Student: This site on beta-phosphoglucomutase from Cytophagales mixes hydrophobic side chains, many on strands, with polar and charged groups on helices and loops. How does a nanobody cover the greasy part without stranding polar groups away from water?

The target is: MKALILDLDGVITQTAKLHSQAWKKMFDVYLERKGRKEGITYQPLTIATDYRQLIDGIPRYDGVRNFLESRNIHLPEGDPDDEPGKETIAGLGNLKNLYFQEFIKQGMVDVYPDTINWLKQQRRQGLRTAVISASKNCEAILASVGLMELFDVRVDGVVSAKLNLKGKPAPDIFLEAARQLGVKPNEAAVFEDALAGVQAGKAGQFAIVVGIDRTGDAAALKQHGADLVIQNFPTE

The starting nanobody is: QVQLQESGGGLVQPGGSLRLSCAASGDISSASFVGWYRQSPGKQRELVATILSGGGTLHVYSVKGRFTISRENAKNAWYLQMNSLKPEDTGVYYCHANLGVDDHSWGQGTQVTVSS

Predicted starting complex, target first:
């Protein structure tokens, strides 16, 4: 084992809930307005099912597309520069991002101290570390909590867009992290809390895929590719 | 090919303890990780504890605080100390070593039964 590759949200930072809240706020408002216009009652976003299965851990616009498809709603792709709230895949994604960035500004980002302490210990033992994220907000989140120097490599939504990487559950983001670390996948461990993330780690043929059970769904993490499921990193 | 042999299984009452040992026939110091899997009745084999080559240990939540994995490189051996055993810990326990791409070694398995 030469390297550790960790997802940001729900592994390093307590931001999975902030993401899910931003998604729910955006979609519930949109669906209520659209339903009133059309005379239809759309089911609101359910965090335990819709968010977990359709959105969690994947690129933002893919999450918008997946959720809308589940409600039989079809919108044009739009443009990344669309105004937040424009009725396009991009416009809705940009609105979710606006809500999430407001949570960061309000200082709502916390860390998992056990993860941080465990990582520092592994780094002292010579292991290299990478942070990966589907989000373009990874740098802002890490800066807000002073963790930028904990990682030798960052492969986030900004890097993924520049390199045209496929999002989770494709393994591309993890494979790119391994490449930038100068290690083979079988020399690295993957740490993920999202179903799409453990699928991506498994698809990449990493030495071990560790699922982090934040939601009480260890069976689903294992079924989707985790080799081992933990709730907390060791404190010693 | 490195061969692995488990020992230390058996029948124990709930709340009891067992220590599993894995002995390797060759040098496993270069292994990416070593670990213990278990196969509960009617279920698939699952990893329950591992030691990464950097010395970091990880345990599934259901055994955290009760099971402790350890490694002795000088003896090509690793161990699973199992305390506060519960009936749900019943199964066949296998030691495993990841030595590289397509180079995995497995023990034969040792039965652990937790029953009153």
């Amino acid at each position: 084992m030469k390297a550790l590759i960790l997802d940001l949200d729900g592994v390093i930072t307590q931001t999975a809930k902030l993401h899910s809240q931003a998604w729910k706020k955006m979609f519930d408002v949109y669906l209520e307005r659209k339903g009133r216009k059309e005379g239809i009652t759309y089911q609101p976003l359910t965090i335990a099912t819709d968010y977990r299965q359709l959105i969690d851990g994947i690129p933002r616009y893919d999450g918008v597309r997946n959720f809308l498809e589940s409600r039989n709603i079809h919108l044009p792709e739009g443009d990344p520069d669309d105004e937040p709230g424009k009725e396009t895949i991009a416009g809705l994604g940009n609105l979710k991002n606006l809500y999430f960035q407001e949570f960061i500004k309000q200082g709502m980002v916390d860390v998992y101290p056990d993860t941080i302490n465990w990582l520092k210990q592994q780094r002292r033992q010579g292991l290299r570390t990478a942070v990966i994220s589907a989000s373009k907000n990874c740098e802002a989140i890490l800066a807000s909590v002073g963790l930028m120097e904990l990682f030798d490599v960052r492969v986030d939504g900004v890097v993924s867009a520049k390199l045209n990487l496929k999002g989770k559950p494709a393994p591309d983001i993890f494979l790119e992290a391994a490449r930038q670390l100068g290690v083979k996948p079988n020399e690295a461990a993957v740490f993920e809390d999202a179903l799409a993330g453990v699928q991506a780690g498994k698809a990449g043929q990493f030495a071990i895929v560790v699922g982090i059970d934040r939601t009480g769904d260890a069976a689903a993490l294992k079924q989707h590719g985790a080799d081992l499921v933990i709730q907390n990193f060791p404190t010693e | 090919q490195v061969q692995l042999q488990e020992s230390g299984g058996g029948l124990v009452q709930p709340g009891g303890s067992l220590r599993l040992s894995c002995a390797a026939s060759g040098d496993i110091s270069s292994a990416s990780f070593v670990g213990w899997y278990r196969q509960s009745p009617g279920k698939q084999r699952e990893l329950v504890a591992t030691i990464l080559s950097g010395g970091g240990t990880l345990h599934v939540y259901s055994v955290k605080g009760r099971f402790t994995i350890s490694r002795e490189n000088a003896k090509n051996a690793w161990y699973l100390q199992m305390n506060s055993l519960k009936p749900e810990d019943t199964g066949v326990y296998y030691c495993h070593a990841n030595l590289g791409v397509d180079d995995h070694s497995w023990g034969q398995g040792t039965q652990v039964t937790v029953s009153s």

Tutor: All structures here are predictions, and every verdict on binding is computed from them rather than measured. Numbering runs sequentially along each chain, without an antibody scheme. At the start, the binder's CDR2 residue Leu58 lies against target Trp118, Phe191, Val210, Leu228 and Pro234. In the framework, Leu47 and Val60 meet target Leu228, and Glu46 forms a salt bridge with target Lys222.

Student: The binder's Phe33, in CDR1, rests on target Ala207 and Ile208, and its Val101, in CDR3, on target Asn186. What does Phe33→Asn/Val101→Glu do?

Tutor: It ranks better and becomes the working design. Asn33 only grazes target Met1 and Ile208, while Glu101 forms a salt bridge with target Lys184. Binder Ser32 also gains a backbone hydrogen bond with target Met1. The charge pair plausibly helps, but the mutations arrive together, so neither can take the credit.

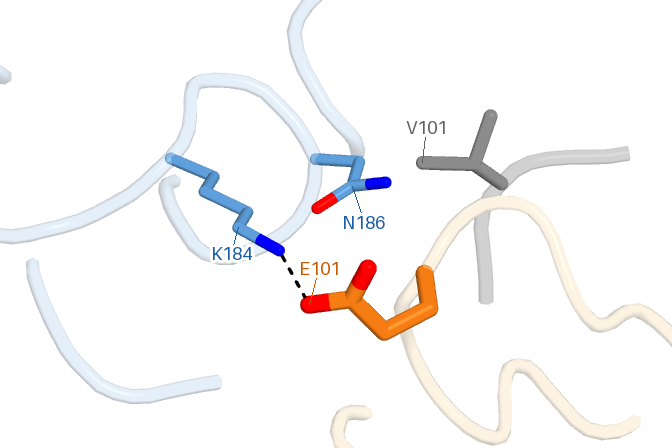
Val101→Glu is shown with the old side chain gray, the new one orange, and target Lys184 and Asn186 blue. These views use one predicted model apiece and draw its polar contacts as dashes; the text goes by what most predictions agree on, which may be fewer bonds.

Student: Gly56, in CDR2, brushes target Gln122. How does Gly56→Tyr fare?

Tutor: It ranks far worse. The prediction finds no reliable placement for the binder, so there are no contacts to interpret. Perhaps the ring needs more room than this position offers.

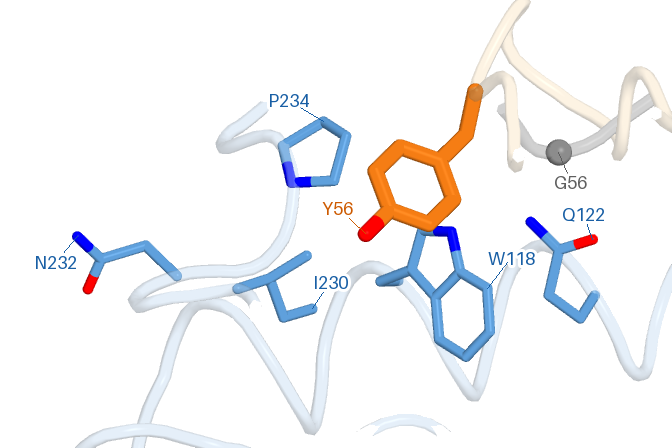
Gly56→Tyr is shown near target Trp118, Gln122 and Pro234.

Student: In the same loop, Ser53 hydrogen-bonds to the backbone of target Met1. What about Ser53→Asn?

Tutor: That variant comes out behind in the prediction. Asn53 touches Met1 without the hydrogen bond, and binder Leu58 loses contact with target Trp118. The longer amide probably cannot reproduce the geometry of serine's hydroxyl.

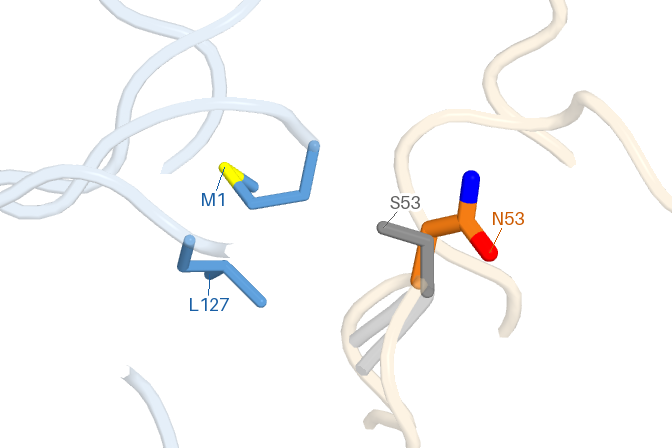
Ser53→Asn is shown with target Met1 and Leu127.

Student: Ser32, in CDR1, lies against target Met1 and hydrogen-bonds to its backbone. What happens with Ser32→Asn?

Tutor: The mutation is predicted to be advantageous and joins the working design. Asn32 keeps those contacts and adds a hydrogen bond to the backbone of target Asn186. Here the amide's reach seems useful, letting one residue link two target loops.

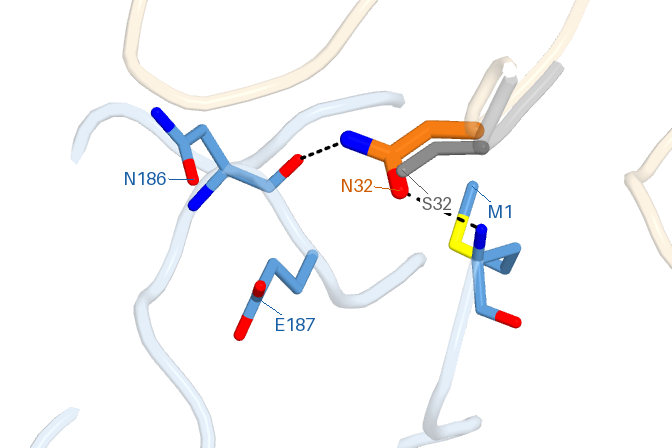
Ser32→Asn is shown beside target Met1, Asn186 and Glu187.

Student: Binder Ser53 now rests against target Met1 as well as bonding to it. How does Ser53→Ile compare?

Tutor: It falls far behind in the prediction. Ile53 still touches Met1, but its side chain cannot hydrogen-bond. Other contacts shift too, including the loss of a bond from binder Asp102 to target Asn186. Both replacements for Ser53 give up the bond to Met1, which suggests that contact alone is a poor substitute.

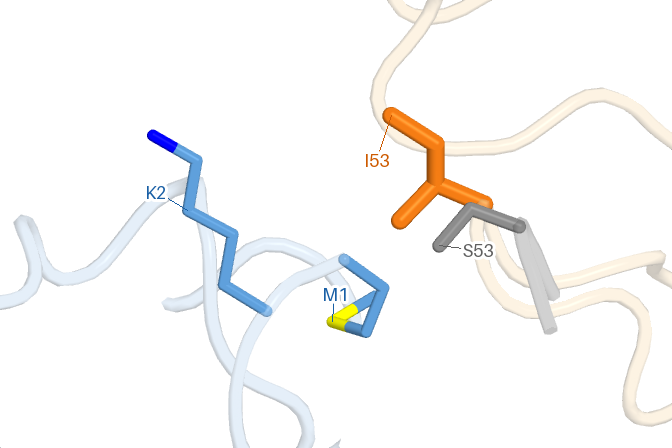
Ser53→Ile is shown with target Met1 and Lys2.

Student: And Gly56→Ser/Leu58→Phe? The glycine skims target Gln122, while the leucine currently sits against target Phe191, Leu228 and Pro234.

Tutor: The pair is predicted to be severely damaging. Ser56 hydrogen-bonds to target Trp118 and Gln122, and Phe58 gains target Trp118 and Ile230 but leaves Leu228. Meanwhile, binder Leu52 loses target Trp118, and framework Tyr61 loses target Ala218 and its backbone bond with target Val229. The larger ring may nudge the binder out of position, though this variant cannot separate the two mutations.

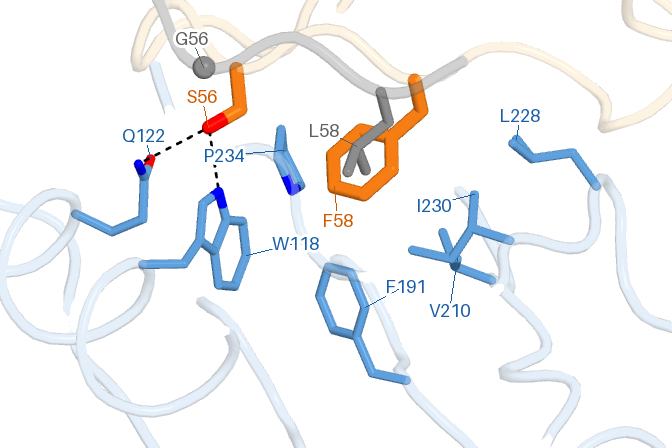
Gly56→Ser/Leu58→Phe is shown among target Trp118, Gln122, Phe191, Leu228, Ile230 and Pro234.

Student: In CDR2, Thr50 lightly touches target Ile208 and Leu228, and Thr57 just reaches target Pro234. What comes of Thr50→Val/Thr57→Trp?

Tutor: This variant ranks far worse, and no dependable complex emerges. Valine removes a hydroxyl and tryptophan adds considerable bulk. Either could disturb the loop, but there are no contacts to settle the cause.

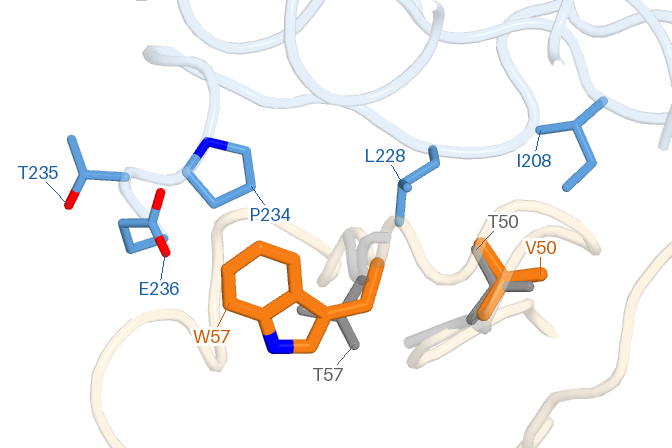
Thr50→Val/Thr57→Trp is shown with target Ile208, Leu228 and Pro234.

Student: Binder Leu52 lies against target Met1 and Trp118, with Gly56 near target Gln122. What does Leu52→Lys/Gly56→Arg give?

Tutor: It comes out far behind in the prediction, with the binder's position uncertain. Lysine puts a charge at a hydrophobic contact, where shedding water would be costly, and arginine may crowd position 56. Either or both could be responsible.

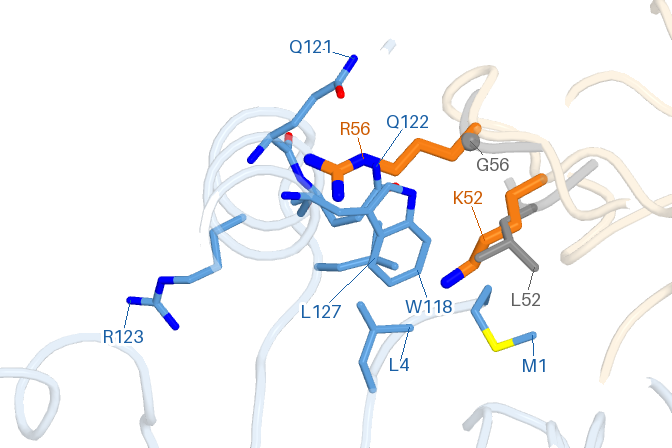
Leu52→Lys/Gly56→Arg is laid onto the earlier design's pose, near target Met1, Trp118 and Gln122.

Student: What about Gly56→Leu alone, at that same light contact with target Gln122?

Tutor: It is predicted to be very damaging, again without a trustworthy placement. Aromatic tyrosine and aliphatic leucine fare alike, which points toward a size limit, although the loop may also favor glycine's backbone freedom.

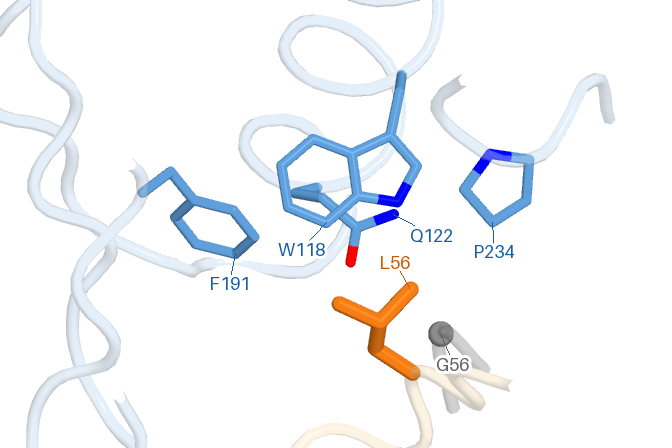
Gly56→Leu is shown with target Trp118, Gln122, Phe191 and Pro234.

Student: Gly54, also in CDR2, makes glancing contact with target Gln125 and Leu127. How does Gly54→Ser do?

Tutor: It comes out ahead in the prediction and is carried into the working design. Ser54 settles against both residues and hydrogen-bonds to target Gln122, while binder Ser53 loses some contact with target Met1 but keeps its bond. Serine probably fills a small gap and offers its hydroxyl to a nearby amide.

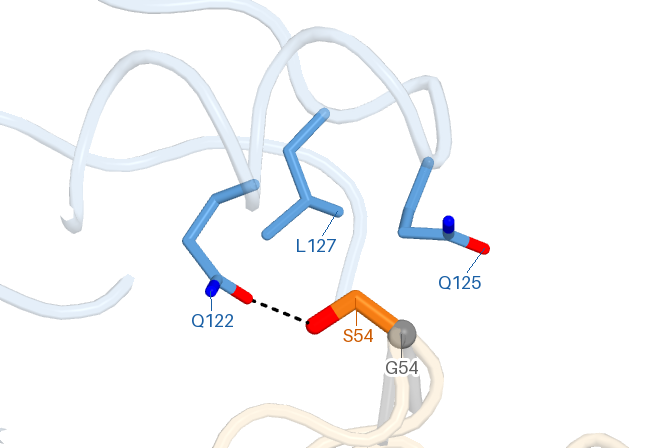
Gly54→Ser is shown beside target Gln122, Gln125 and Leu127.

Student: Binder Leu58 now nestles among target Trp118, Phe191, Leu228 and Pro234. What is the effect of Leu58→Asn?

Tutor: The variant ranks far worse and yields no convincing bound arrangement. Asparagine is close to leucine in size, so polarity is the likely problem: these greasy side chains offer an amide little to replace its bonds with water.

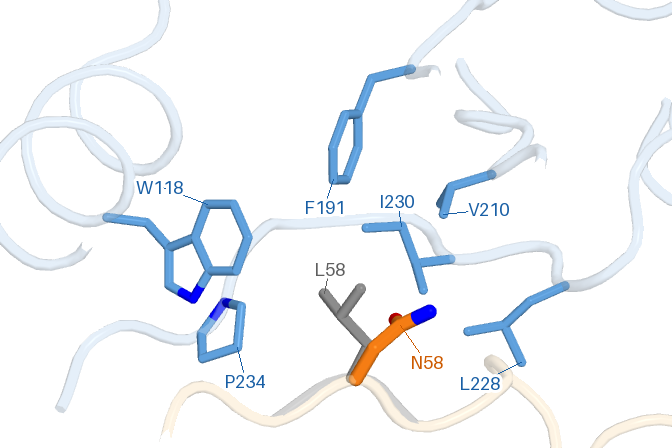
Leu58→Asn is laid onto the earlier design's pose, among target Trp118, Phe191, Leu228 and Pro234.

Student: Binder Asn32 bonds to the backbones of target Met1 and Asn186, and Leu58 occupies that hydrophobic patch. What about Asn32→Tyr/Leu58→Ala?

Tutor: Together they are predicted to be highly damaging, and the binder cannot be placed reliably. Alanine may leave the patch underfilled, but this pair alone cannot exclude an effect of the tyrosine.

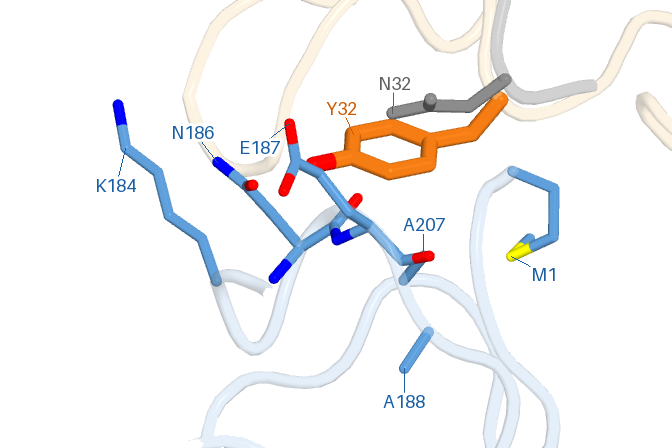
Asn32→Tyr is shown with the variant laid onto the earlier design's pose, near target Met1, Asn186 and Glu187.

Student: What does Asn32→Tyr do by itself, replacing that link between target Met1 and Asn186?

Tutor: It is predicted to be tolerated, ranking about the same, and the working design keeps Asn32. Tyr32 retains the backbone-to-backbone bond with Met1 and, though it loses Asn186, hydrogen-bonds to target Glu187. That looks like an even trade, and it implicates Leu58→Ala in the previous result.

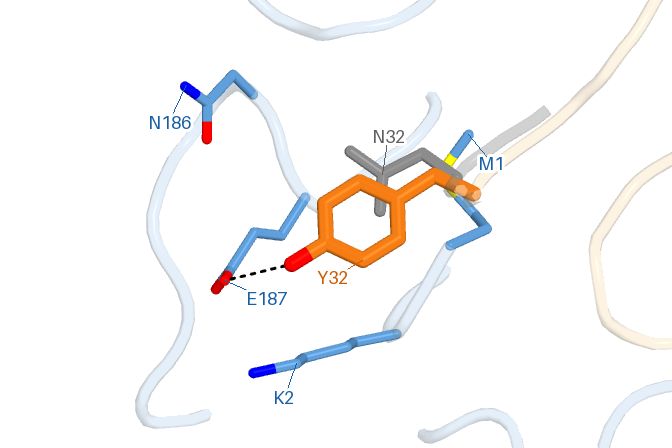
Asn32→Tyr is shown with target Met1, Lys2, Asn186 and Glu187.

Student: And Gly56→Ser by itself, where the glycine grazes target Gln122?

Tutor: It comes out about level in the prediction, so Gly56 stays. Ser56 hydrogen-bonds to target Trp118, and binder Asn98 to the backbone of target Asn186. However, binder Leu52 loses target Met1 and binder Leu58 loses Trp118, so gains and losses may cancel. A small side chain apparently fits, making Leu58→Phe the likelier culprit in the earlier pair, although that variant lacks Ser54.

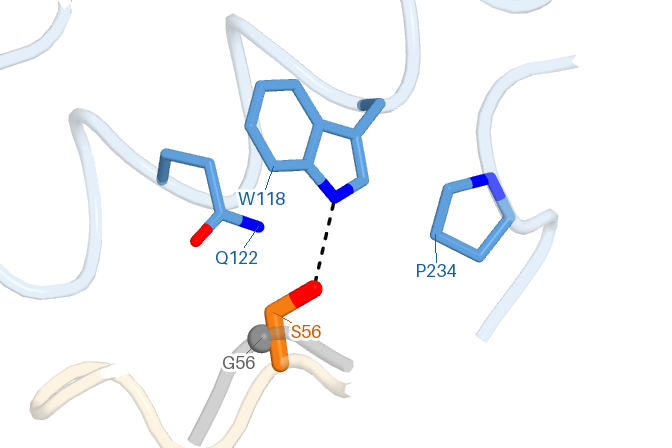
Gly56→Ser is shown near target Trp118, Gln122 and Pro234.

Student: Which design ranks best overall?

Tutor: The one carrying Ser32→Asn/Phe33→Asn/Gly54→Ser/Val101→Glu. It ranks far better than the start, and its interface is predicted with confidence.

Its sequence is: QVQLQESGGGLVQPGGSLRLSCAASGDISSANNVGWYRQSPGKQRELVATILSSGGTLHVYSVKGRFTISRENAKNAWYLQMNSLKPEDTGVYYCHANLGEDDHSWGQGTQVTVSS

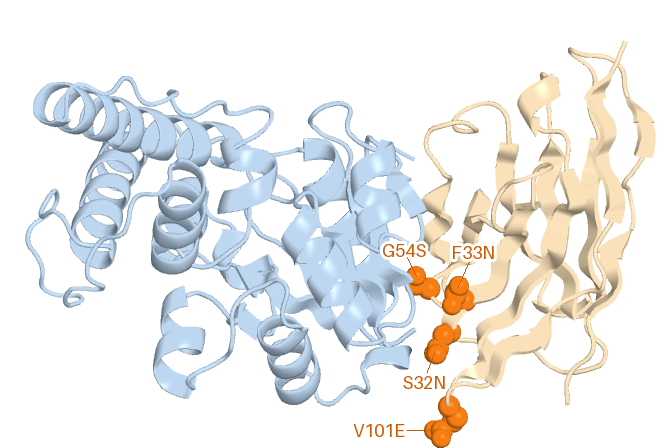
The whole final complex is shown with the target pale blue, the binder pale orange, and side chains that differ from the start as orange spheres.

Student: So what does this target want from a binder?

Tutor: The predictions favor a closely fitted hydrophobic center, with binder Leu58 against target Trp118, Phe191, Leu228 and Pro234, and binder Leu52 against target Met1 and Trp118. Framework Glu46, Leu47, Val60 and Tyr61 extend the modelled interface, though no variant tests them.

Around that center, they favor well-placed polar groups on the binder: Ser53 for the backbone of target Met1, Ser54 for target Gln122, and asparagine or tyrosine at 32 to link Met1 with target Asn186 or Glu187. Binder Glu101, facing target Lys184, is favored together with Asn33.

They disfavor bulk at binder position 56, where glycine or serine suffices, and replacements for Ser53 that sacrifice its hydrogen bond. They also argue against a polar residue at 58 and, less directly, against one much smaller or larger than leucine.